# Molecular recognition of a DUF4440 protein by a nanobody

The target is a DUF4440 domain-containing protein from Alphaproteobacteria; the sequence may represent just one domain.

Target sequence: MRSTGARDHEELKRLNARINDAENRGDRVFLAAVLAPKFAFQRADPERTVDDAGTFLQKVAPGGERTIRVLKPIQLFNDRALVQCIVTQGGRDYHNLRLFVRRDEEWKLLAWANEPH

Starting nanobody: QVQLQESGGGLVQTGGSLRLSCKASGRTYNIVAMAWSRQAPGKQREFVASIRGSDGSTYYSGSVKGRFTVSRDNAKETVYLQMNDLKPEDSAVYYCAALYAVRYSGSVDYITYWGRGTQVTVSS

In silico complex, binder last:
């Protein structure tokens, strides 16, 4: 069955909430499964460090207190989606930009960048 | 809905090797990833390695990279962990995990199933 735009929006909202929850719990099994091949994450540090999937997963640790608010609209481009969200951690807000791709009827996270407010 | 059965644990000397197996049974079609974690006494459970079902991509913790290899037998829904150059700090209960995707009404839910674990003890 082909997904509708409304179903894709809801699925992406849930997926981003689940990613946030997985980061808080240190759930690397889930995180490894939802990253796309050639995943890249540009961090907000002054050097603009870019982590691949292995480095990202290695840095995940349980005990985080991240909360997330997914911003509207989620921009859909056929089998690609651009999601913006605000993640609050340690009293600081980070604006996140995430590019998802659909593979085998599942959304996978391909690219991610964030910046502090 | 999914049962996981680990095997292959035991006692081994420093520098030795062991191969762990984890067979998934039940409704295995929906398993999208399998993984190994471990827990030593008094410590938190830690990620060891994973393998993604769709493309076979593997990921390793820094403490085991280069020494451990995760692999999968597609015909049997079995995941393996080849552990080489074992060290006393590798002693732990090793747990198999499977990430299970449930699809209904245009939604996807994810459930993680855990095995009961198998003891690995590395002596000096």
């Amino acid at each position: 069955m082909r997904s509708t735009g409304a179903r894709d929006h809801e699925e992406l909202k849930r997926l981003n909430a689940r990613i946030n929850d997985a980061e808080n719990r240190g759930d690397r099994v889930f995180l490894a499964a939802v990253l796309a091949p050639k995943f890249a994450f540009q961090r907000a540090d002054p050097e603009r460090t870019v982590d691949d999937a292995g480095t990202f997963l290695q840095k995940v640790a349980p005990g985080g207190e991240r909360t997330i608010r997914v911003l509207k609209p989620i921009q859909l481009f056929n089998d690609r989606a651009l999601v913006q969200c605000i993640v609050t951690q340690g009293g600081r807000d980070y604006h996140n930009l995430r590019l998802f791709v659909r593979r085998d009827e599942e959304w996978k996270l391909l690219a991610w960048a964030n910046e502090p407010h | 809905q999914v049962q996981l059965q680990e095997s292959g644990g035991g006692l081994v000397q420093t520098g030795g090797s062991l191969r762990l197996s984890c067979k998934a049974s039940g409704r295995t079609y929906n398993i999208v990833a399998m993984a190994w974690s471990r827990q030593a006494p008094g410590k938190q459970r830690e990620f060891v390695a994973s393998i993604r079902g769709s493309d076979g991509s593997t990921y390793y913790s820094g403490s085991v990279k280069g020494r451990f290899t995760v692999s999968r037998d597609n015909a049997k829904e079995t995941v393996y962990l080849q552990m080489n150059d074992l060290k006393p700090e590798d002693s732990a209960v090793y747990y198999c995990a499977a990430l299970y995707a449930v699809r209904y009404s245009g939604s996807v839910d994810y459930i993680t199933y855990w095995g009961r674990g198998t003891q690995v003890t590395v002596s000096s």

The site includes a charged helical stretch from target Arg7 to Arg18, a less polar surface around Val29, Phe30, Ala32 and Ala33, and an acidic loop and strand at Asp104 to Glu106. Numbering runs sequentially along each chain, with no antibody scheme.

All structures and changes in binding described here are computed, not measured. Each design is built on, and compared with, the best one so far, called the template. Substitutions always concern the binder.

## Tyr59 to Arg, Ser107 to Gly and Tyr110 to Arg

These substitutions lower predicted affinity sharply. In the template, CDR2 Tyr59 lies against target Ala32, Ala53 and Leu57, CDR3 Tyr110 rests on target Phe30, and Ser107 only grazes target Arg14. The variant has no reliable docking arrangement. Charged side chains are probably poor replacements for rings on these nonpolar surfaces.

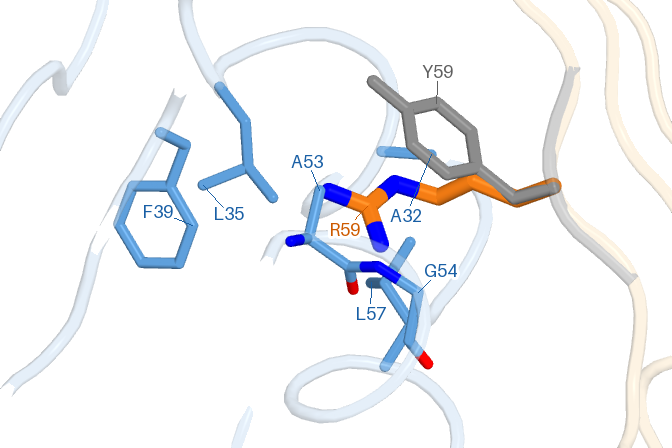
Tyr59 to Arg, overlaid on the template's pose near target Ala32, Ala53 and Leu57, with the old side chain gray, the new one orange and target residues blue. These views use one predicted model apiece and draw its polar contacts as dashes; a bond that most other predictions lack is treated as absent in the text.

## Asn30 to Ser, Leu99 to Val and Val108 to Arg

When introduced together, these substitutions greatly improve predicted binding. CDR3 Val108 hardly reaches the target, whereas Arg108 forms salt bridges with target Glu105 and Glu106 and a backbone hydrogen bond to Glu11. Binder Arg103 gives up its own bridge to Glu106. Position 99 shifts its packing from target Phe30 to Ala33, and position 30 makes no lasting contact in either form. A long cation among acidic residues is a plausible source of the gain, although it is not tested alone. This design becomes the template.

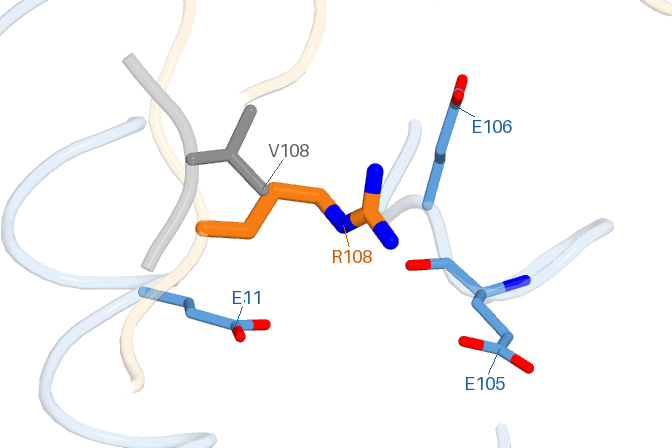
Val108 to Arg, with target Glu11, Glu105 and Glu106.

## Arg103 to Gly, Gly106 to Ser and Tyr110 to Leu

With these CDR3 substitutions installed, the nanobody is expected to be a far inferior binder. In the template, Tyr110 covers target Leu15, Phe30 and Val34, Gly106 makes a backbone hydrogen bond to target Arg7, and binder Arg103 sits near that same positive charge. The variant cannot be placed confidently. Any relief of repulsion may be outweighed by losing the ring or altering the loop's shape.

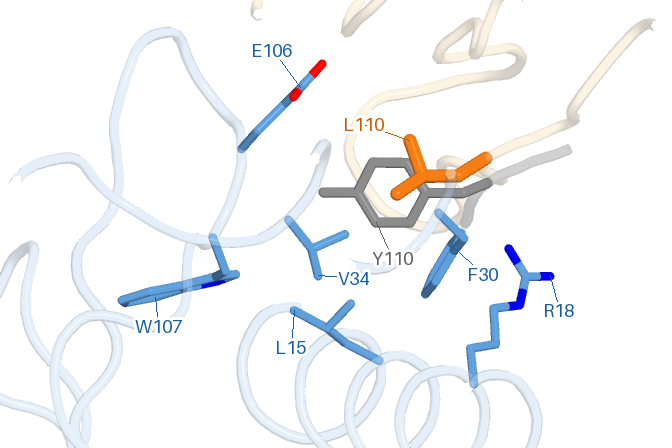
Tyr110 to Leu, with target Leu15, Arg18, Phe30 and Val34.

## Arg52 to Ala, Val99 to Ala and Arg108 to Leu

When it comes to this combination, modelled binding gets much worse. It removes the hydrogen bonds from CDR2 Arg52 to the backbone of target Ala32 and Leu35, trims Val99 beside target Ala33, and leaves no charge at position 108 to pair with target Glu105 and Glu106. No dependable pose emerges, and any of these losses could be responsible.

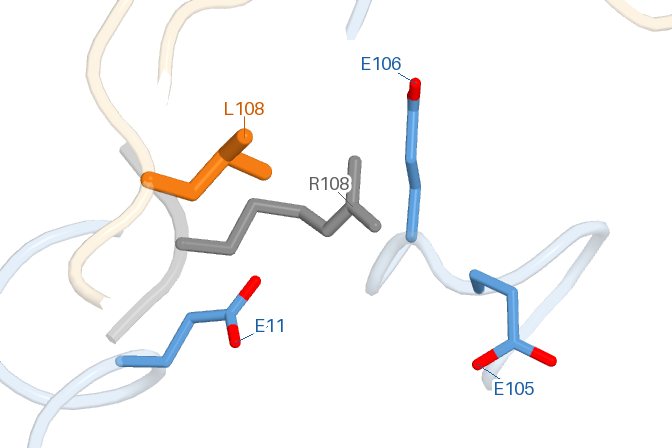
Arg108 to Leu, with target Glu11, Glu105 and Glu106.

## Ser50 to Arg

This single substitution strongly reduces predicted affinity. CDR2 Ser50 just brushes target Ala32, and with arginine the complex has no well-defined arrangement. A lightly touching residue need not have spare room around it: arginine probably brings too much bulk, and an unpaired charge, to a close approach.

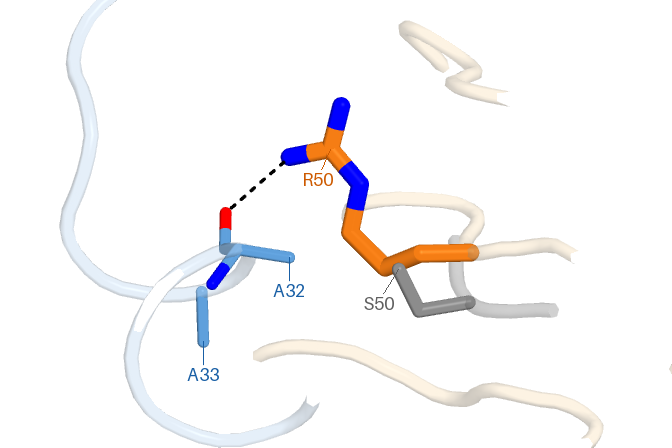
Ser50 to Arg, with target Ala32 and Ala33.

## Val32 to Thr and Ile111 to Thr

Introduced into the template, this pair improves computed binding. CDR1 Val32 merely leans on target Glu106. Threonine has nearly the same shape, but its hydroxyl adds a hydrogen bond to that glutamate, and it also packs against target Ala33. Neither residue at CDR3 position 111 holds a steady contact. Binder Arg108 loses its salt bridge to Glu106 and now pairs with target Glu11. Both threonines are carried forward in the new template.

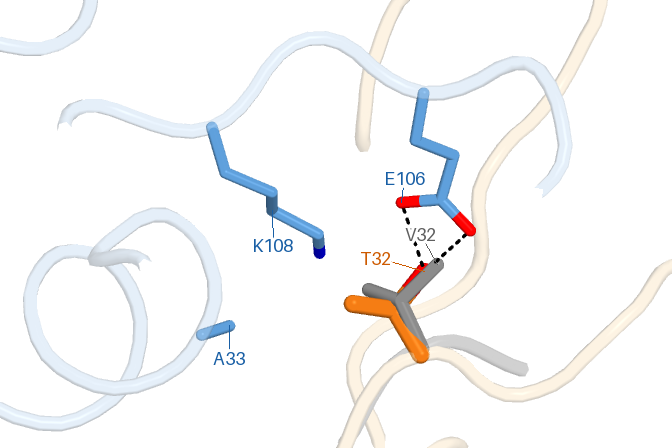
Val32 to Thr, with target Ala33, Glu106 and Lys108.

## Arg52 to Phe, Tyr59 to Trp and Arg108 to Asp

With these substitutions in place, the design is predicted to bind far more weakly, and its position on the target becomes uncertain. Phe52 cannot donate arginine's hydrogen bonds to the target backbone, Trp59 enlarges a ring already fitted against target Ala32, Ala53 and Leu57, and Asp108 brings negative charge toward target Glu11, Glu105 and Glu106. Repulsion is a likely contributor.

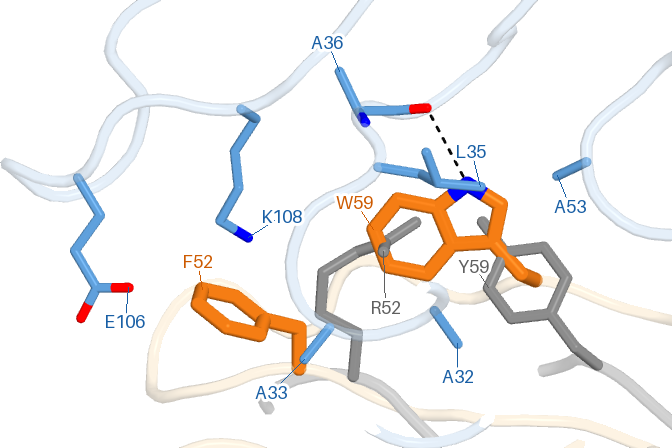
Tyr59 to Trp and Arg52 to Phe, with target Ala32, Leu35, Ala53 and Glu106.

## Arg52 to Ser and Tyr110 to Thr

As for this pair, predicted binding gets much worse. Ser52 makes no lasting contact where arginine bonds to the backbone of target Ala32 and Leu35. Thr110 keeps the backbone hydrogen bond to target Arg18 and some packing on Phe30, but loses tyrosine's contact with Val34 and its hydrogen bond to Glu106. Both side chains appear too short to do the same work.

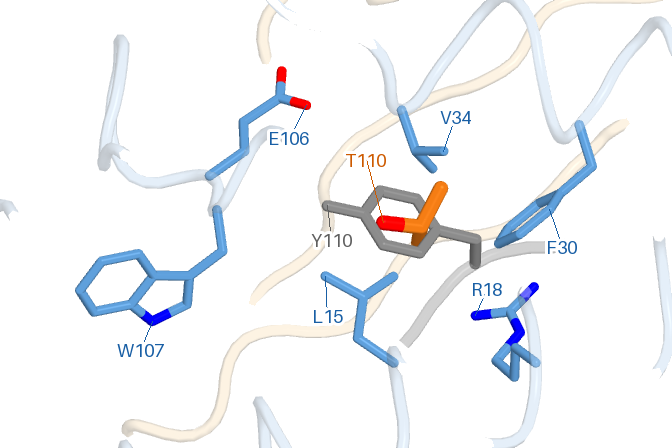
Tyr110 to Thr, with target Arg18, Phe30, Val34 and Glu106.

## Asp55 to Val, Arg108 to His and Tyr110 to Phe

Together, these substitutions lower modelled affinity substantially. His108 only skims target Glu11 and Arg14, losing arginine's salt bridge to Glu11 and hydrogen bond to the Glu105 backbone. Phe110 packs well against target Leu15, Phe30 and Val34, but has no hydroxyl for Glu106. CDR2 position 55 trades a faint contact with target Pro37 for one with target Arg103. Nonpolar packing alone seems unable to replace the polar links.

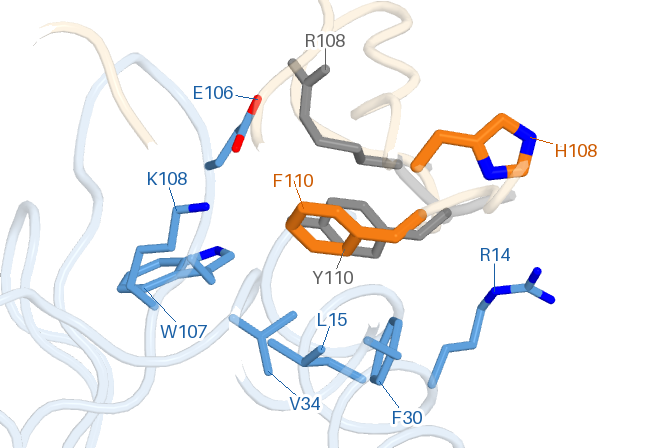
Tyr110 to Phe and Arg108 to His, with target Arg14, Leu15, Phe30 and Glu106.

## Ala35 to Leu

When introduced alone, this substitution severely impairs predicted binding. Ala35, in CDR1, sits directly against target Val29, and the leucine variant finds no convincing pose. Although both side chains are hydrophobic, the larger one probably holds the surfaces apart.

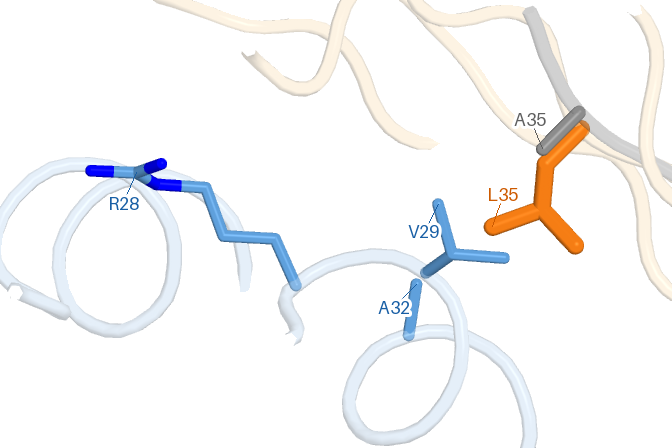
Ala35 to Leu, with target Arg28, Val29 and Ala32.

## Thr112 to Met

With Met112 installed, the nanobody is expected to be an inferior binder. CDR3 Thr112 scarcely meets target Val29, while methionine packs against both Val29 and Phe30, and binder Tyr110 gains contacts too. However, framework Trp114 loses its hold on Val29. Methionine may displace a useful neighbour, but the contacts do not fully explain the decline.

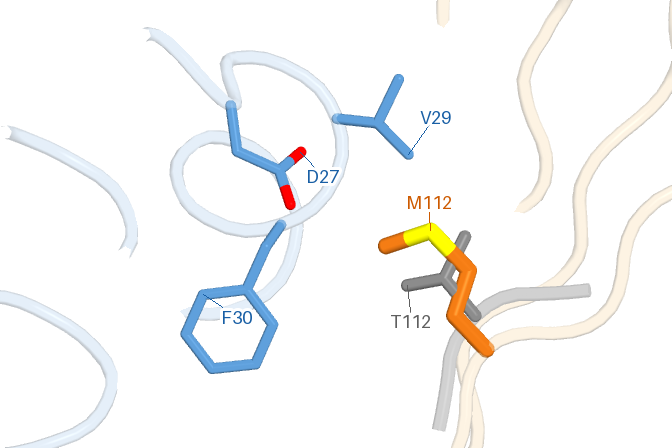
Thr112 to Met, with target Asp27, Val29 and Phe30.

## Ser50 to Gln and Ser107 to Gly

In the case of these substitutions, computed binding gets worse. Gln50 improves on serine's light touch by packing on target Ala32 and hydrogen bonding to the backbone of Val29 and Ala33. Yet binder Thr32, Arg52 and Tyr59 lose contacts with target Ala33, Ala32 and Leu57, respectively. Gly107 retains only a trace of serine's loose contact with the charged helix. As with arginine, extra length at position 50 may unsettle its neighbours, though glycine could contribute.

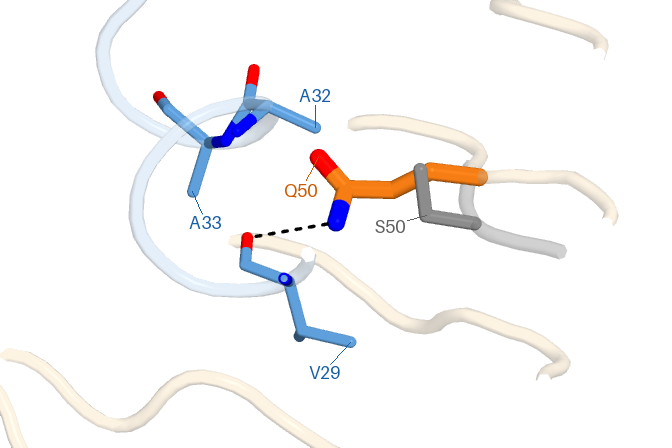
Ser50 to Gln, with target Val29, Ala32 and Ala33.

## Ser30 to Thr

This substitution leaves predicted affinity essentially unchanged. Both residues lie at the CDR1 margin, just within reach of target Glu106, so the extra methyl group has little to engage. A new contact between binder Ser107 and target Glu10 brings no clear benefit, and the template keeps serine.

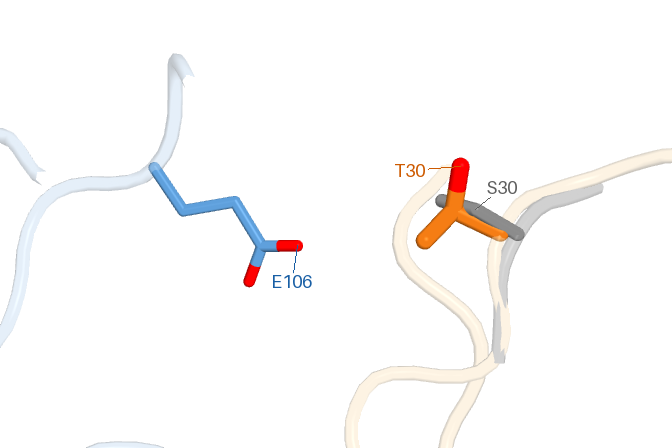
Ser30 to Thr, with target Glu106.

## Thr32 to Val

Restoring valine impairs modelled binding. It still touches target Glu106, but the hydrogen bond to that residue and the packing on target Ala33 disappear, as does the bond from binder Tyr110 to Glu106. Because Thr111 remains, this design isolates the value of Thr32, which probably lies in its hydroxyl.

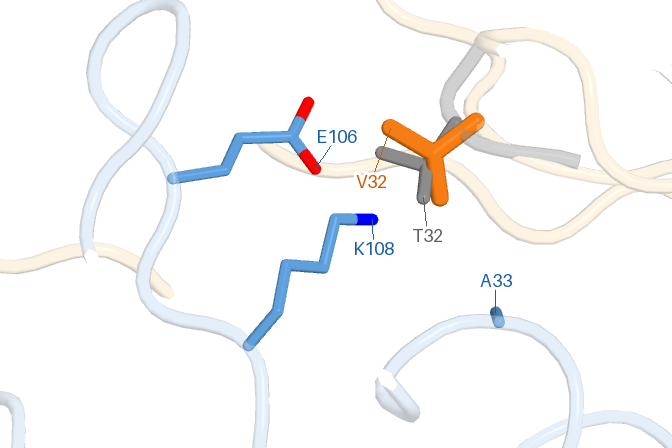
Thr32 to Val, with target Ala33, Glu106 and Lys108.

## Arg52 to Asn

With Asn52 installed, the nanobody is predicted to be a superior binder. The amide keeps the hydrogen bond to the backbone of target Ala32 while giving up the one to Leu35. Nearby, binder Ser54 and Asp55 settle against target Asp104 and Pro37, although Asp109 and Tyr110 lose packing on target Arg14 and Val34. A compact, neutral donor may let CDR2 sit closer while still reaching the backbone, which serine does not. This design becomes the template.

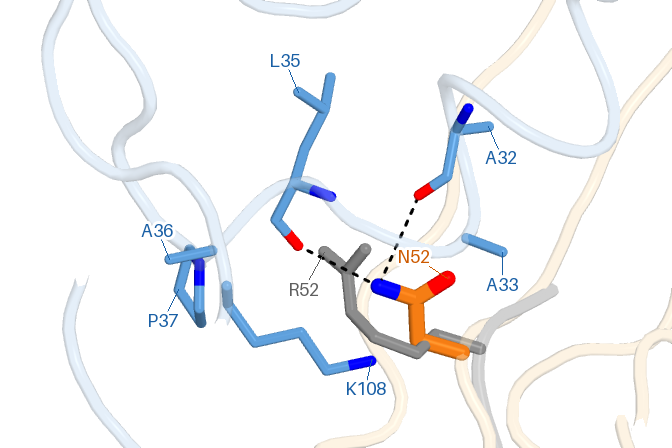
Arg52 to Asn, with target Ala32, Leu35, Pro37 and Lys108.

## Asp55 to Asn, Arg103 to Asn and Asp109 to Gln

When it comes to these substitutions, predicted binding gets worse. In the template, binder Asp55 pairs with target Arg103, binder Arg103 with target Glu11, and binder Asp109 with target Arg18. The neutral amides lose all these salt bridges and make glancing contacts at most. New contacts elsewhere, including binder Phe47 on target Leu57, apparently do not compensate.

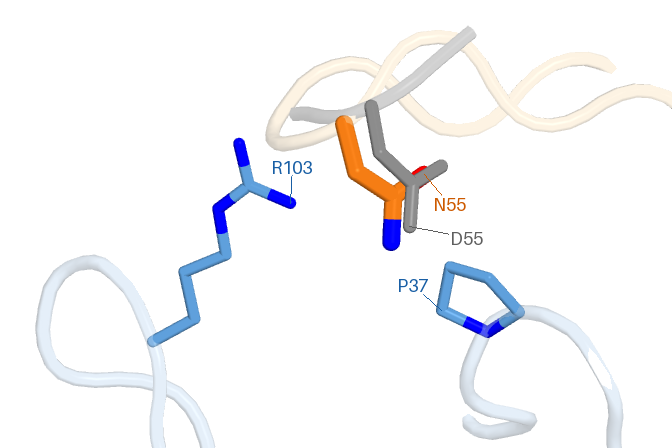
Asp55 to Asn, with target Pro37 and Arg103.

## The resulting nanobody

The best design overall is the Asn52 template, which also carries Ser30, Thr32, Val99, Arg108 and Thr111. Its interface is modelled confidently, and it is predicted to bind far better than the starting nanobody.

Final sequence: QVQLQESGGGLVQTGGSLRLSCKASGRTYSITAMAWSRQAPGKQREFVASINGSDGSTYYSGSVKGRFTVSRDNAKETVYLQMNDLKPEDSAVYYCAAVYAVRYSGSRDYTTYWGRGTQVTVSS

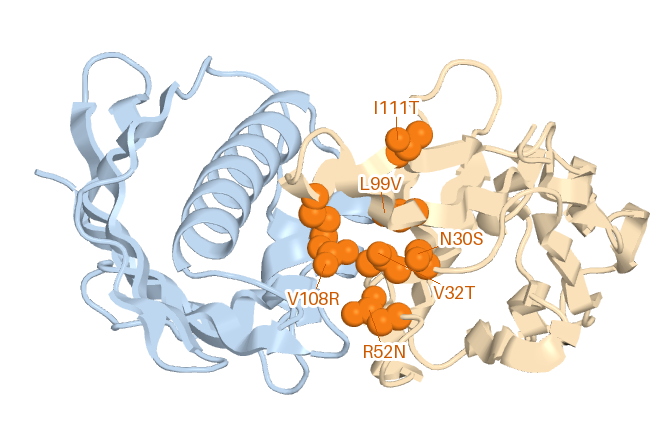
The final complex, with the target pale blue, the binder pale orange and side chains that differ from the start as orange spheres.

## What the target asks of a binder

The predictions favor a close fit over target Val29 to Ala33. Binder Ala33, Ala35, Ser50 and Val99 supply small side chains there, and Phe47, Tyr59, Tyr110 and Trp114 supply aromatic packing. Single substitutions support compact hydrogen-bond donors at two binder positions: Thr32 for target Glu106, and Asn52 for the backbone of target Ala32.

Around this patch, the predictions favor complementary charge: binder Arg108 and Arg103 toward target Glu11, Asp55 toward target Arg103, and Asp109 toward target Arg18. Tyrosine suits position 110, where its ring meets target Phe30 and its hydroxyl can reach Glu106. These preferences, like that for Tyr59, rest on combined substitutions and are less certain.

The changes to avoid are added bulk at binder positions 35 and 50, methionine at 112, and probably the loss of either interface tyrosine or of the paired charges. Extra contacts at one position do not ensure better predicted binding when its neighbours lose theirs.